# Fitting a nanobody to a DALR domain

How does a binder grip a largely helical surface where acidic and basic side chains lie among small polar and hydrophobic ones? It has to cover the nonpolar patches without leaving buried charges or hydroxyls unpaired. The surface here belongs to the DALR anticodon-binding domain-containing protein of Oenococcus oeni.

Target sequence: TGVTFVDEEACPIVSRLSAYPEMIKRAWQLREPSIVAKYLLSLARDFNSYYAHTKILVNNEKMQSRLSLVQGVCSVLKSGLNLLGVSAPNQM

Starting nanobody: QVQLQESGGGLVQPGGSLRLSCAASGDISSIFRVGWYRQSPGKQRELVATINILGFAYHVYSVKGRFTISRENAKNAWYLQMNSLKPEDTGVYYCHAELMDGEESWGQGTQVTVSS

Predicted structure:
């Protein structure tokens, strides 16, 4: 068929992930680590909504892109949390 | 803080076109993503399209190929070009901005009516 296998429900997450480096740059310039925290919360909420409505492990043509998305989300969450730990180590 | 003002709505026949505009004022540099949403009577507000600060655009399936979101940096304005309009596109269209710090701003909405 001529149908594309784009995962439309992932697009808001892809949009947010693509801007992660720019978000970090601006958080650093403004010296506001809360921007990082709020971004990560928004990403987590976007992913939770996606996960609740998407069968990620269904073996179809979209499974690889969905797994890559999950990996991207996990990588950004890990990176951002690490940066926040560096920014406020004494409050732990 | 960001203020948003929509314009360009109106009454149009099926198959017609409209161009919605969203003018932003205030702390424009804090905008992370702009979107257009619409709300039909008795229904929940739904996403139509978004564009982020890098120009990554996304359109929902029901409007893909007919609607195009865009940004004009020189005017601090975002647009929704709506072609091949259908009666099901009728609703109030809202401009939405998500800021870098997680805050959101909404416009007041502009009515789009597609009827013969």
């Amino acid at each position: 068929t001529g149908v594309t296998f784009v995962d439309e429900e992932a697009c808001p997450i892809v949009s947010r992930l693509s801007a992660y480096p720019e978000m970090i740059k601006r958080a650093w310039q403004l010296r506001e680590p809360s921007i990082v925290a709020k971004y990560l919360l928004s990403l987590a909420r976007d992913f939770n909504s996606y996960y609740a409505h998407t069968k990620i492990l269904v073996n179809n043509e979209k499974m690889q892109s969905r797994l890559s998305l999950v990996q991207g989300v996990c990588s950004v969450l890990k990176s951002g949390l690490n940066l926040l730990g560096v920014s406020a180590p004494n409050q732990m | 803080q960001v203020q948003l003002q929509e314009s360009g709505g109106g009454l149009v026949q099926p198959g017609g076109s409209l161009r919605l505009s969203c003018a932003a004022s205030g702390d424009i540099s804090s905008i992370f993503r702009v979107g257009w949403y619409r709300q039909s009577p008795g229904k929940q507000r739904e996403l139509v399209a978004t564009i982020n600060i890098l120009g990554f655009a996304y359109h929902v399936y029901s409007v893909k190929g007919r609607f195009t979101i865009s940004r004009e940096n020189a005017k601090n304005a975002w647009y929704l070009q709506m072609n091949s309009l259908k009666p099901e596109d009728t609703g109030v269209y809202y401009c939405h901005a998500e800021l870098m710090d997680g805050e959101e701003s909404w416009g007041q909405g502009t009515q789009v009516t597609v009827s013969s």

Nothing is measured at the bench: the structures are predicted, and each effect is judged from the computed interface. Each trial is compared with the reference, the best design so far. Numbering runs sequentially along each chain, not by an antibody scheme.

## Trial 1: M100F

M100F, in CDR3, is predicted to strengthen binding. Methionine rests against target Arg26, while phenylalanine also reaches Glu22 and Met23. A broad ring probably covers the aliphatic parts of these long side chains better. The swap is kept.

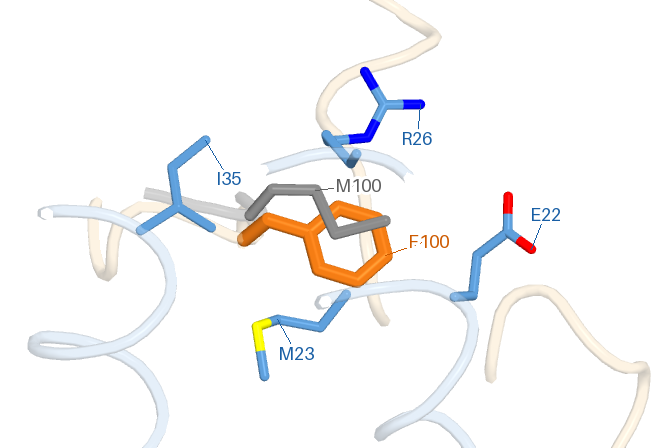
M100F near target Glu22, Met23 and Arg26, with the old side chain gray, the new one orange and target residues blue. These views use one predicted model apiece and draw its polar contacts as dashes; only those that persist from model to model count as bonds in the text.

## Trial 2: Y58L

Y58L, in CDR2, ranks lower and is dropped. Tyrosine lies against target Glu8 and Cys11, but with leucine the nanobody cannot be placed reliably. A shorter, branched side chain may be a poor substitute for a flat ring.

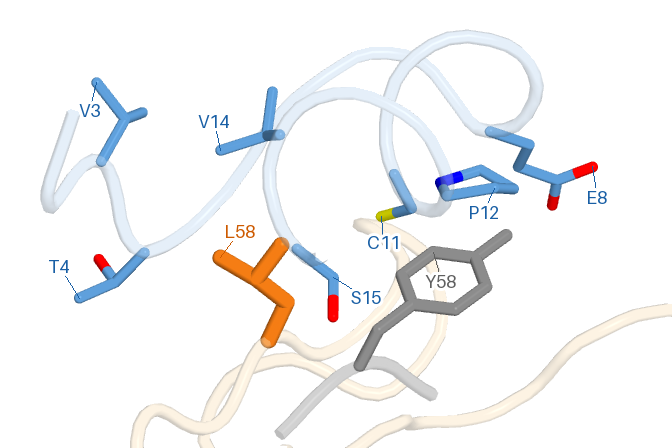
Y58L beside target Glu8, Cys11 and Pro12.

## Trial 3: F56H

With F56H in CDR2, predicted binding weakens sharply. Phenylalanine covers target Val14 and Ser15, and the histidine variant has no dependable pose. In this reference, a smaller, polar ring may leave that patch poorly covered.

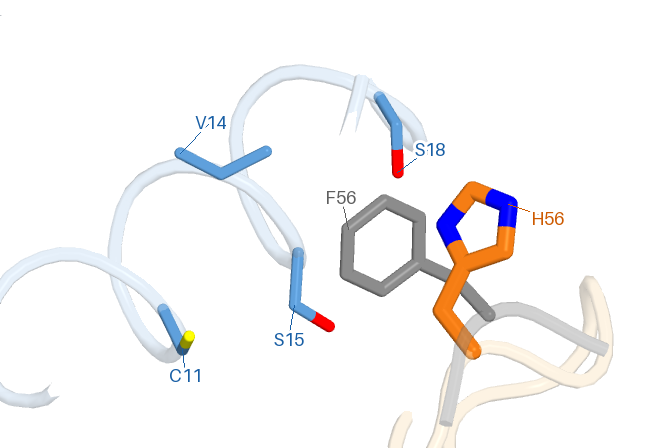
F56H beside target Val14, Ser15 and Ser18.

## Trial 4: F100V

F100V ranks far lower. The CDR3 ring spanning target Glu22, Met23 and Arg26 is gone, and the docking becomes uncertain. Valine is hydrophobic but shorter than phenylalanine or methionine, suggesting that reach matters here.

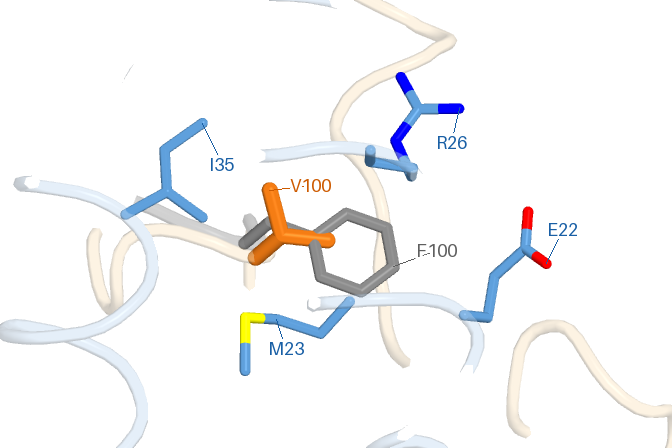
F100V near target Glu22, Met23 and Arg26.

## Trial 5: F56T

F56T is predicted to weaken binding greatly. No trustworthy pose emerges, but threonine presumably offers too little surface to replace the ring over target Val14 and Ser15.

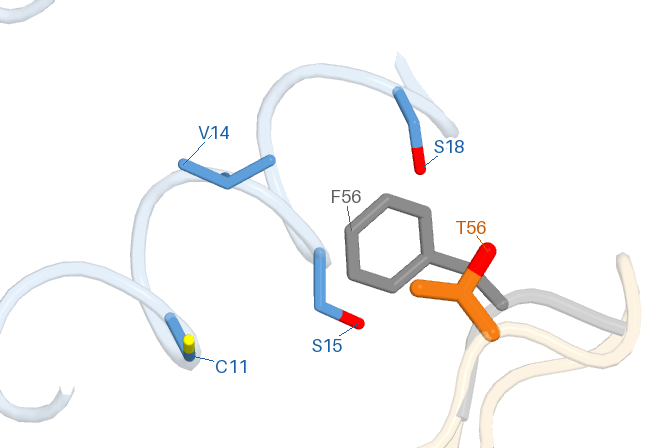
F56T near target Val14, Ser15 and Ser18.

## Trial 6: S30I/Y58M

Together, S30I/Y58M rank far lower. Ser30 in CDR1 only grazes target Arg26, while binder Tyr58 meets target Glu8 and Cys11. The variant's placement is unresolved. Losing the ring would fit the Y58L result, though the bulkier isoleucine could share the blame.

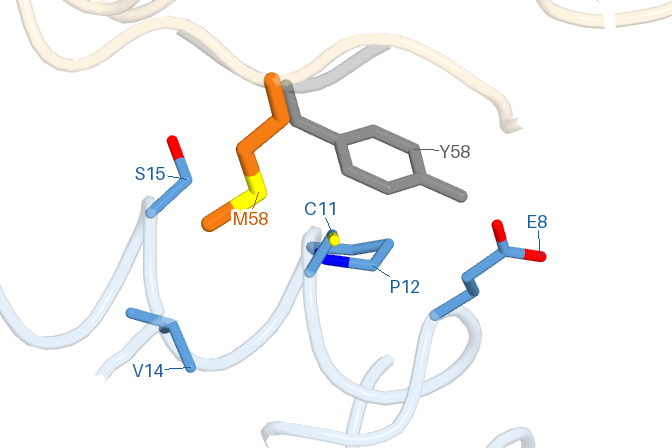
Y58M beside target Glu8, Cys11 and Pro12.

## Trial 7: F32L

Predicted binding falls steeply with F32L in CDR1. Phenylalanine sits against target Arg16 and Ala19, and the leucine variant finds no convincing pose. An aromatic face can lie along an arginine, which leucine probably does less well.

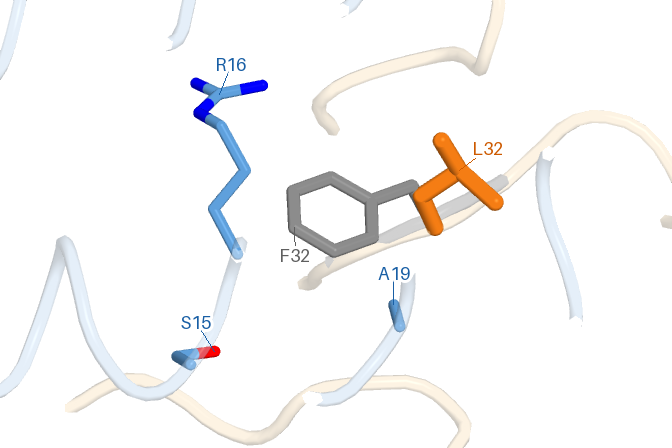
F32L, laid onto the earlier design's pose, near target Arg16 and Ala19.

## Trial 8: F56G

F56G ranks far below the reference. Glycine removes the side chain covering target Val14 and Ser15 and may also loosen CDR2. The modelled complex is too uncertain to separate those effects.

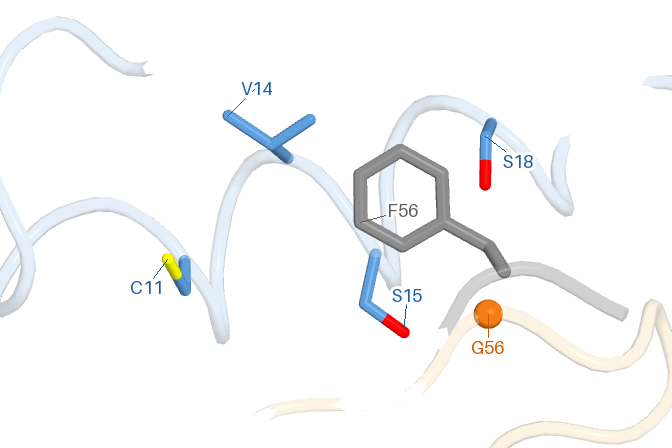
F56G beside target Val14, Ser15 and Ser18.

## Trial 9: S29A/Y58K

S29A/Y58K is expected to weaken binding severely. Ser29 in CDR1 hydrogen-bonds to target Arg26 through its backbone, which alanine could in principle preserve. Suspicion therefore falls on the flexible, charged lysine replacing the ring beside target Glu8 and Cys11, but the pose is unreliable and neither swap is isolated.

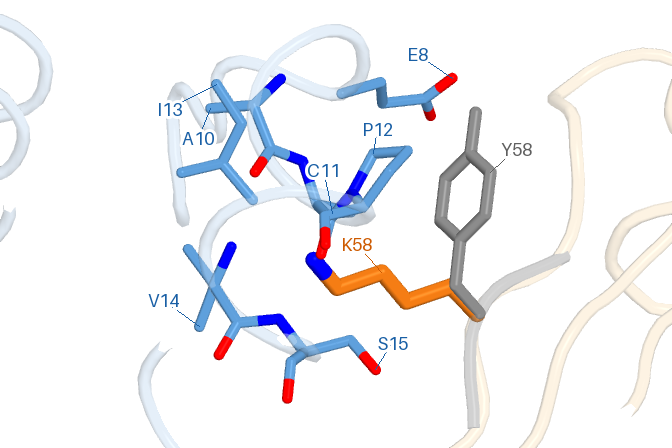
Y58K, superposed on the earlier design's pose, near target Glu8, Cys11 and Val14.

## Trial 10: N52Y/D101E

The N52Y/D101E design ranks much lower. Asn52 in CDR2 hydrogen-bonds to the backbone of target Ser15 and to the Ser15 and Ser18 side chains, whereas Asp101 in CDR3 just brushes target Lys38. Tyrosine may be too large for that compact polar network, although a double swap with no settled pose cannot establish this.

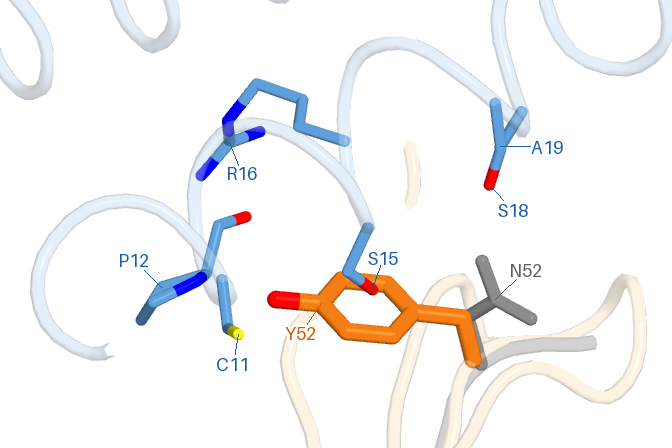
N52Y, placed in the earlier design's pose, beside target Ser15, Ser18 and Ala19.

## Trial 11: D101R

D101R ranks higher and joins M100F in the reference. Aspartate's marginal contact with target Lys38 gives way to a salt bridge between arginine and target Glu32, so both length and positive charge probably help.

The wider interface adjusts too. Binder Phe32 gains target Tyr39, and binder Phe100 gains target Ile35. Binder Leu54 leaves target Ser18, and framework Lys64 loses its salt bridge to target Glu8.

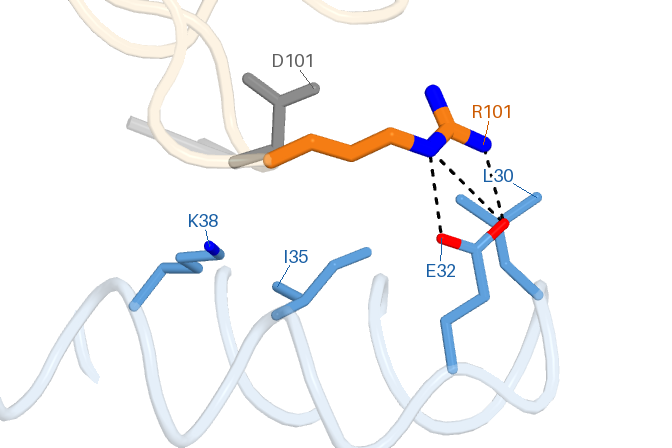
D101R near target Glu32, Ile35 and Lys38.

## Trial 12: F32L/R101L

A large loss in predicted binding follows F32L/R101L. The pair removes both the ring against target Arg16, Ala19 and Tyr39 and the charge paired with target Glu32, leaving the docking in doubt. F32L is already very costly alone in trial 7, so the share due to R101L is unknown.

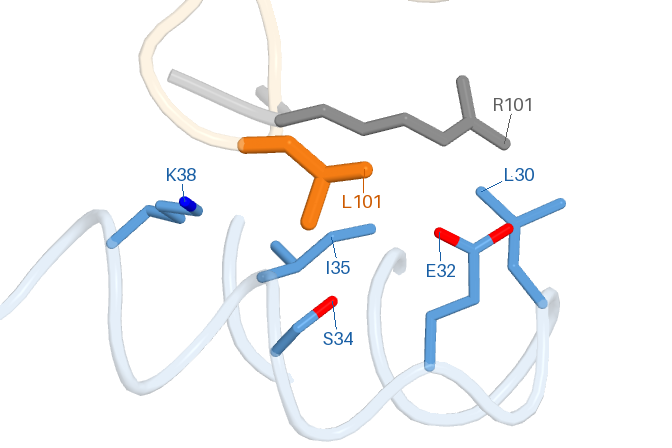
R101L, overlaid on the earlier design's pose, near target Glu32 and Ile35.

## Trial 13: F56H/Y58F

F56H/Y58F is predicted to strengthen binding, and both swaps carry forward. In the current reference, binder Phe56 only skims target Ser18, and histidine turns that into a hydrogen bond. Binder Tyr58 lies along target Glu8, Cys11 and Pro12, but phenylalanine moves onto Val14 and Ser15. Framework Leu47 also picks up target Cys11 and Pro12, and binder Asn52 meets target Ala19.

Why does histidine fare so differently from trial 3? Plausibly Phe58 takes over the patch Phe56 once covered, freeing position 56 for a polar role. The reference has also gained Arg101 since then, so Y58F may not be the whole explanation.

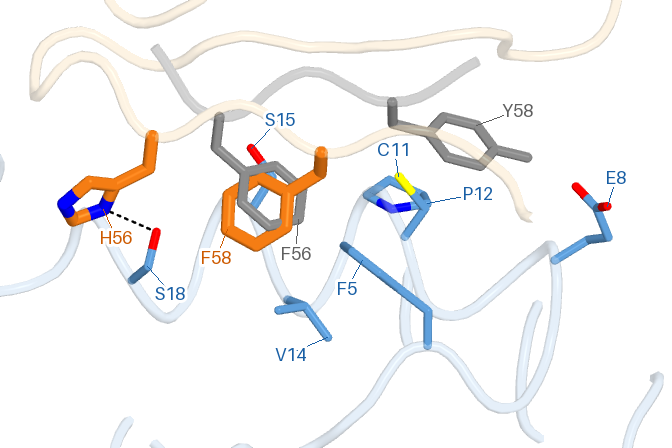
F56H/Y58F beside target Cys11, Val14, Ser15 and Ser18.

## Trial 14: F58L/F100D

F58L/F100D drops far down the ranking. One lost ring covers target Val14 and Ser15, the other Arg26 and Ile35, and no clear binding mode remains. Aspartate might seem a partner for that arginine, but it offers little nonpolar surface. Either swap could be responsible.

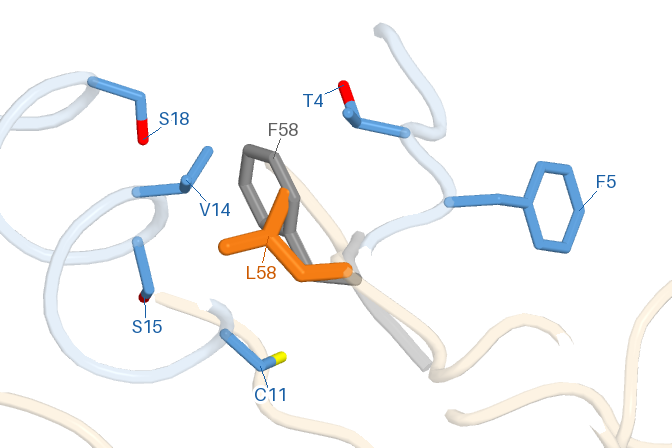
F58L near target Cys11, Val14 and Ser15.

## Trial 15: L54K

L54K, in CDR2, greatly weakens predicted binding. Like leucine, lysine leans on target Glu22, without forming a salt bridge. Meanwhile binder Asn52 loses target Ala19, and binder His56 loses its hydrogen bond to target Ser18. The swap seems to unsettle the loop with no charge pair in return.

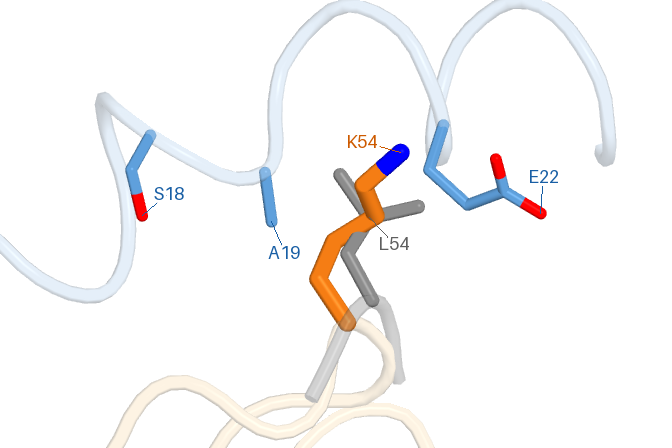
L54K beside target Ser18, Ala19 and Glu22.

## Trial 16: G102T

G102T, in CDR3, ranks far lower and is set aside. Glycine makes only glancing contact with target Lys38, and the variant's pose is uncertain. This version of the loop may need glycine's backbone freedom.

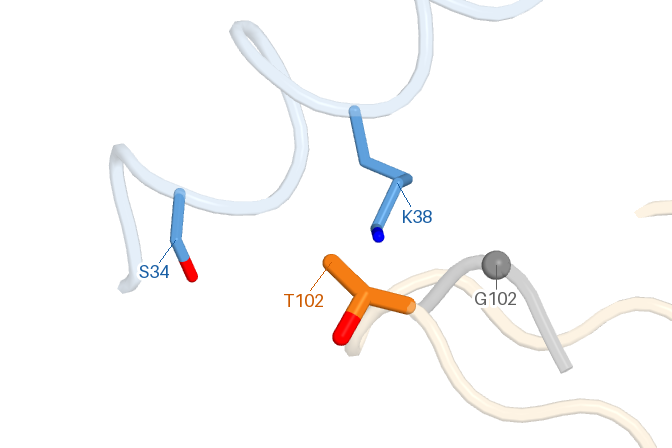
G102T near target Ser34 and Lys38.

## Trial 17: G55D/L99G

G55D/L99G ranks higher and becomes the reference. Neither position 55 in CDR2 nor 99 in CDR3 touches the target consistently, before or after, so contacts do not explain the gain. A change in loop shape is possible, but neither swap can be credited alone.

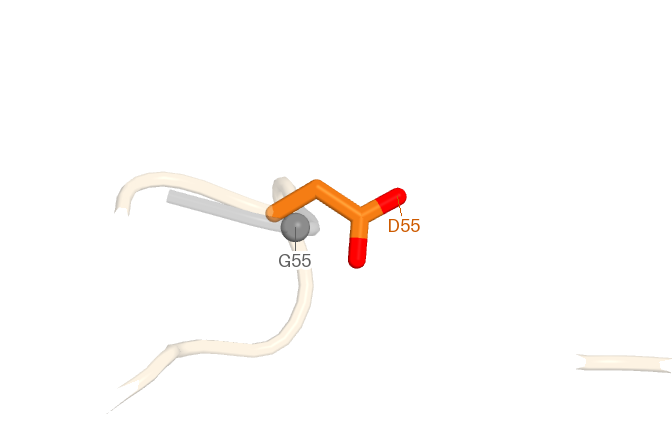
G55D, with no target residue close enough to be drawn.

## Trial 18: G102T

On the new reference, G102T is predicted to strengthen binding and is kept. Glycine here has no lasting target contact, whereas threonine settles against target Lys38. Only G55D/L99G separates this from trial 16, so perhaps binder Gly99 now supplies the flexibility that lets CDR3 accept a branched residue.

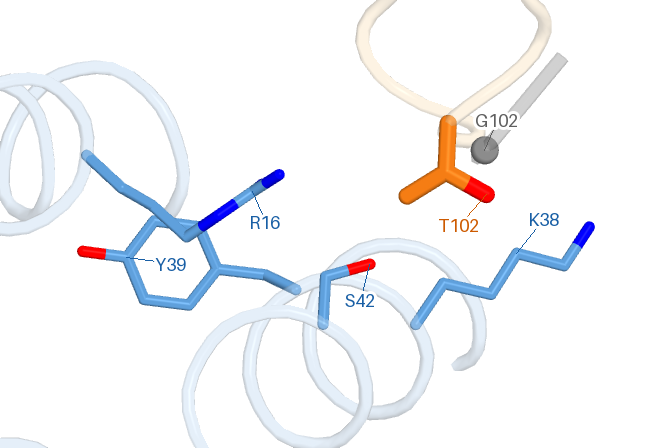
G102T near target Lys38, Tyr39 and Ser42.

## The resulting design

The best design carries G55D/F56H/Y58F/L99G/M100F/D101R/G102T. It ranks far above the start, and its interface is predicted with confidence.

Final sequence: QVQLQESGGGLVQPGGSLRLSCAASGDISSIFRVGWYRQSPGKQRELVATINILDHAFHVYSVKGRFTISRENAKNAWYLQMNSLKPEDTGVYYCHAEGFRTEESWGQGTQVTVSS

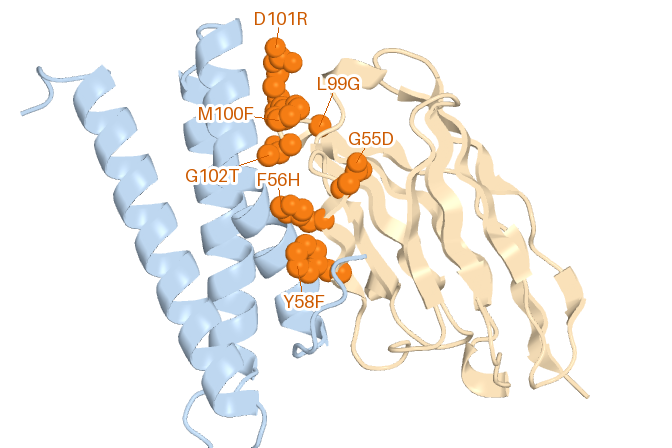
The whole final complex, with the target pale blue, the binder pale orange and side chains that differ from the start as orange spheres.

## What this target wants

The predictions favor aromatic rings at binder positions 32, 58 and 100. Phe32 covers target Arg16, Ala19 and Tyr39; Phe58 covers target Val14 and Ser15; and Phe100 covers target Glu22, Met23 and Arg26. Every design that replaces one of these rings with a nonaromatic side chain ranks lower.

Around them, the favored polar groups are a compact Asn52 for target Ser15 and Ser18, His56 for target Ser18 when accompanied by Phe58, and a long, positive Arg101 for target Glu32. Binder Arg33 hydrogen-bonds to target Pro12 and Ser15, and binder Glu98 pairs with target Arg16, though neither is tested by a swap.

The predictions argue against lysine at binder position 54, against threonine or glycine at 56 in the setting tried, and tentatively against bulk at 52. A nearby opposite charge is not enough reason to give up hydrophobic contact. Context matters as well: Thr102 is favored only with G55D/L99G in place, so a rejected swap can deserve another trial once the loops have changed.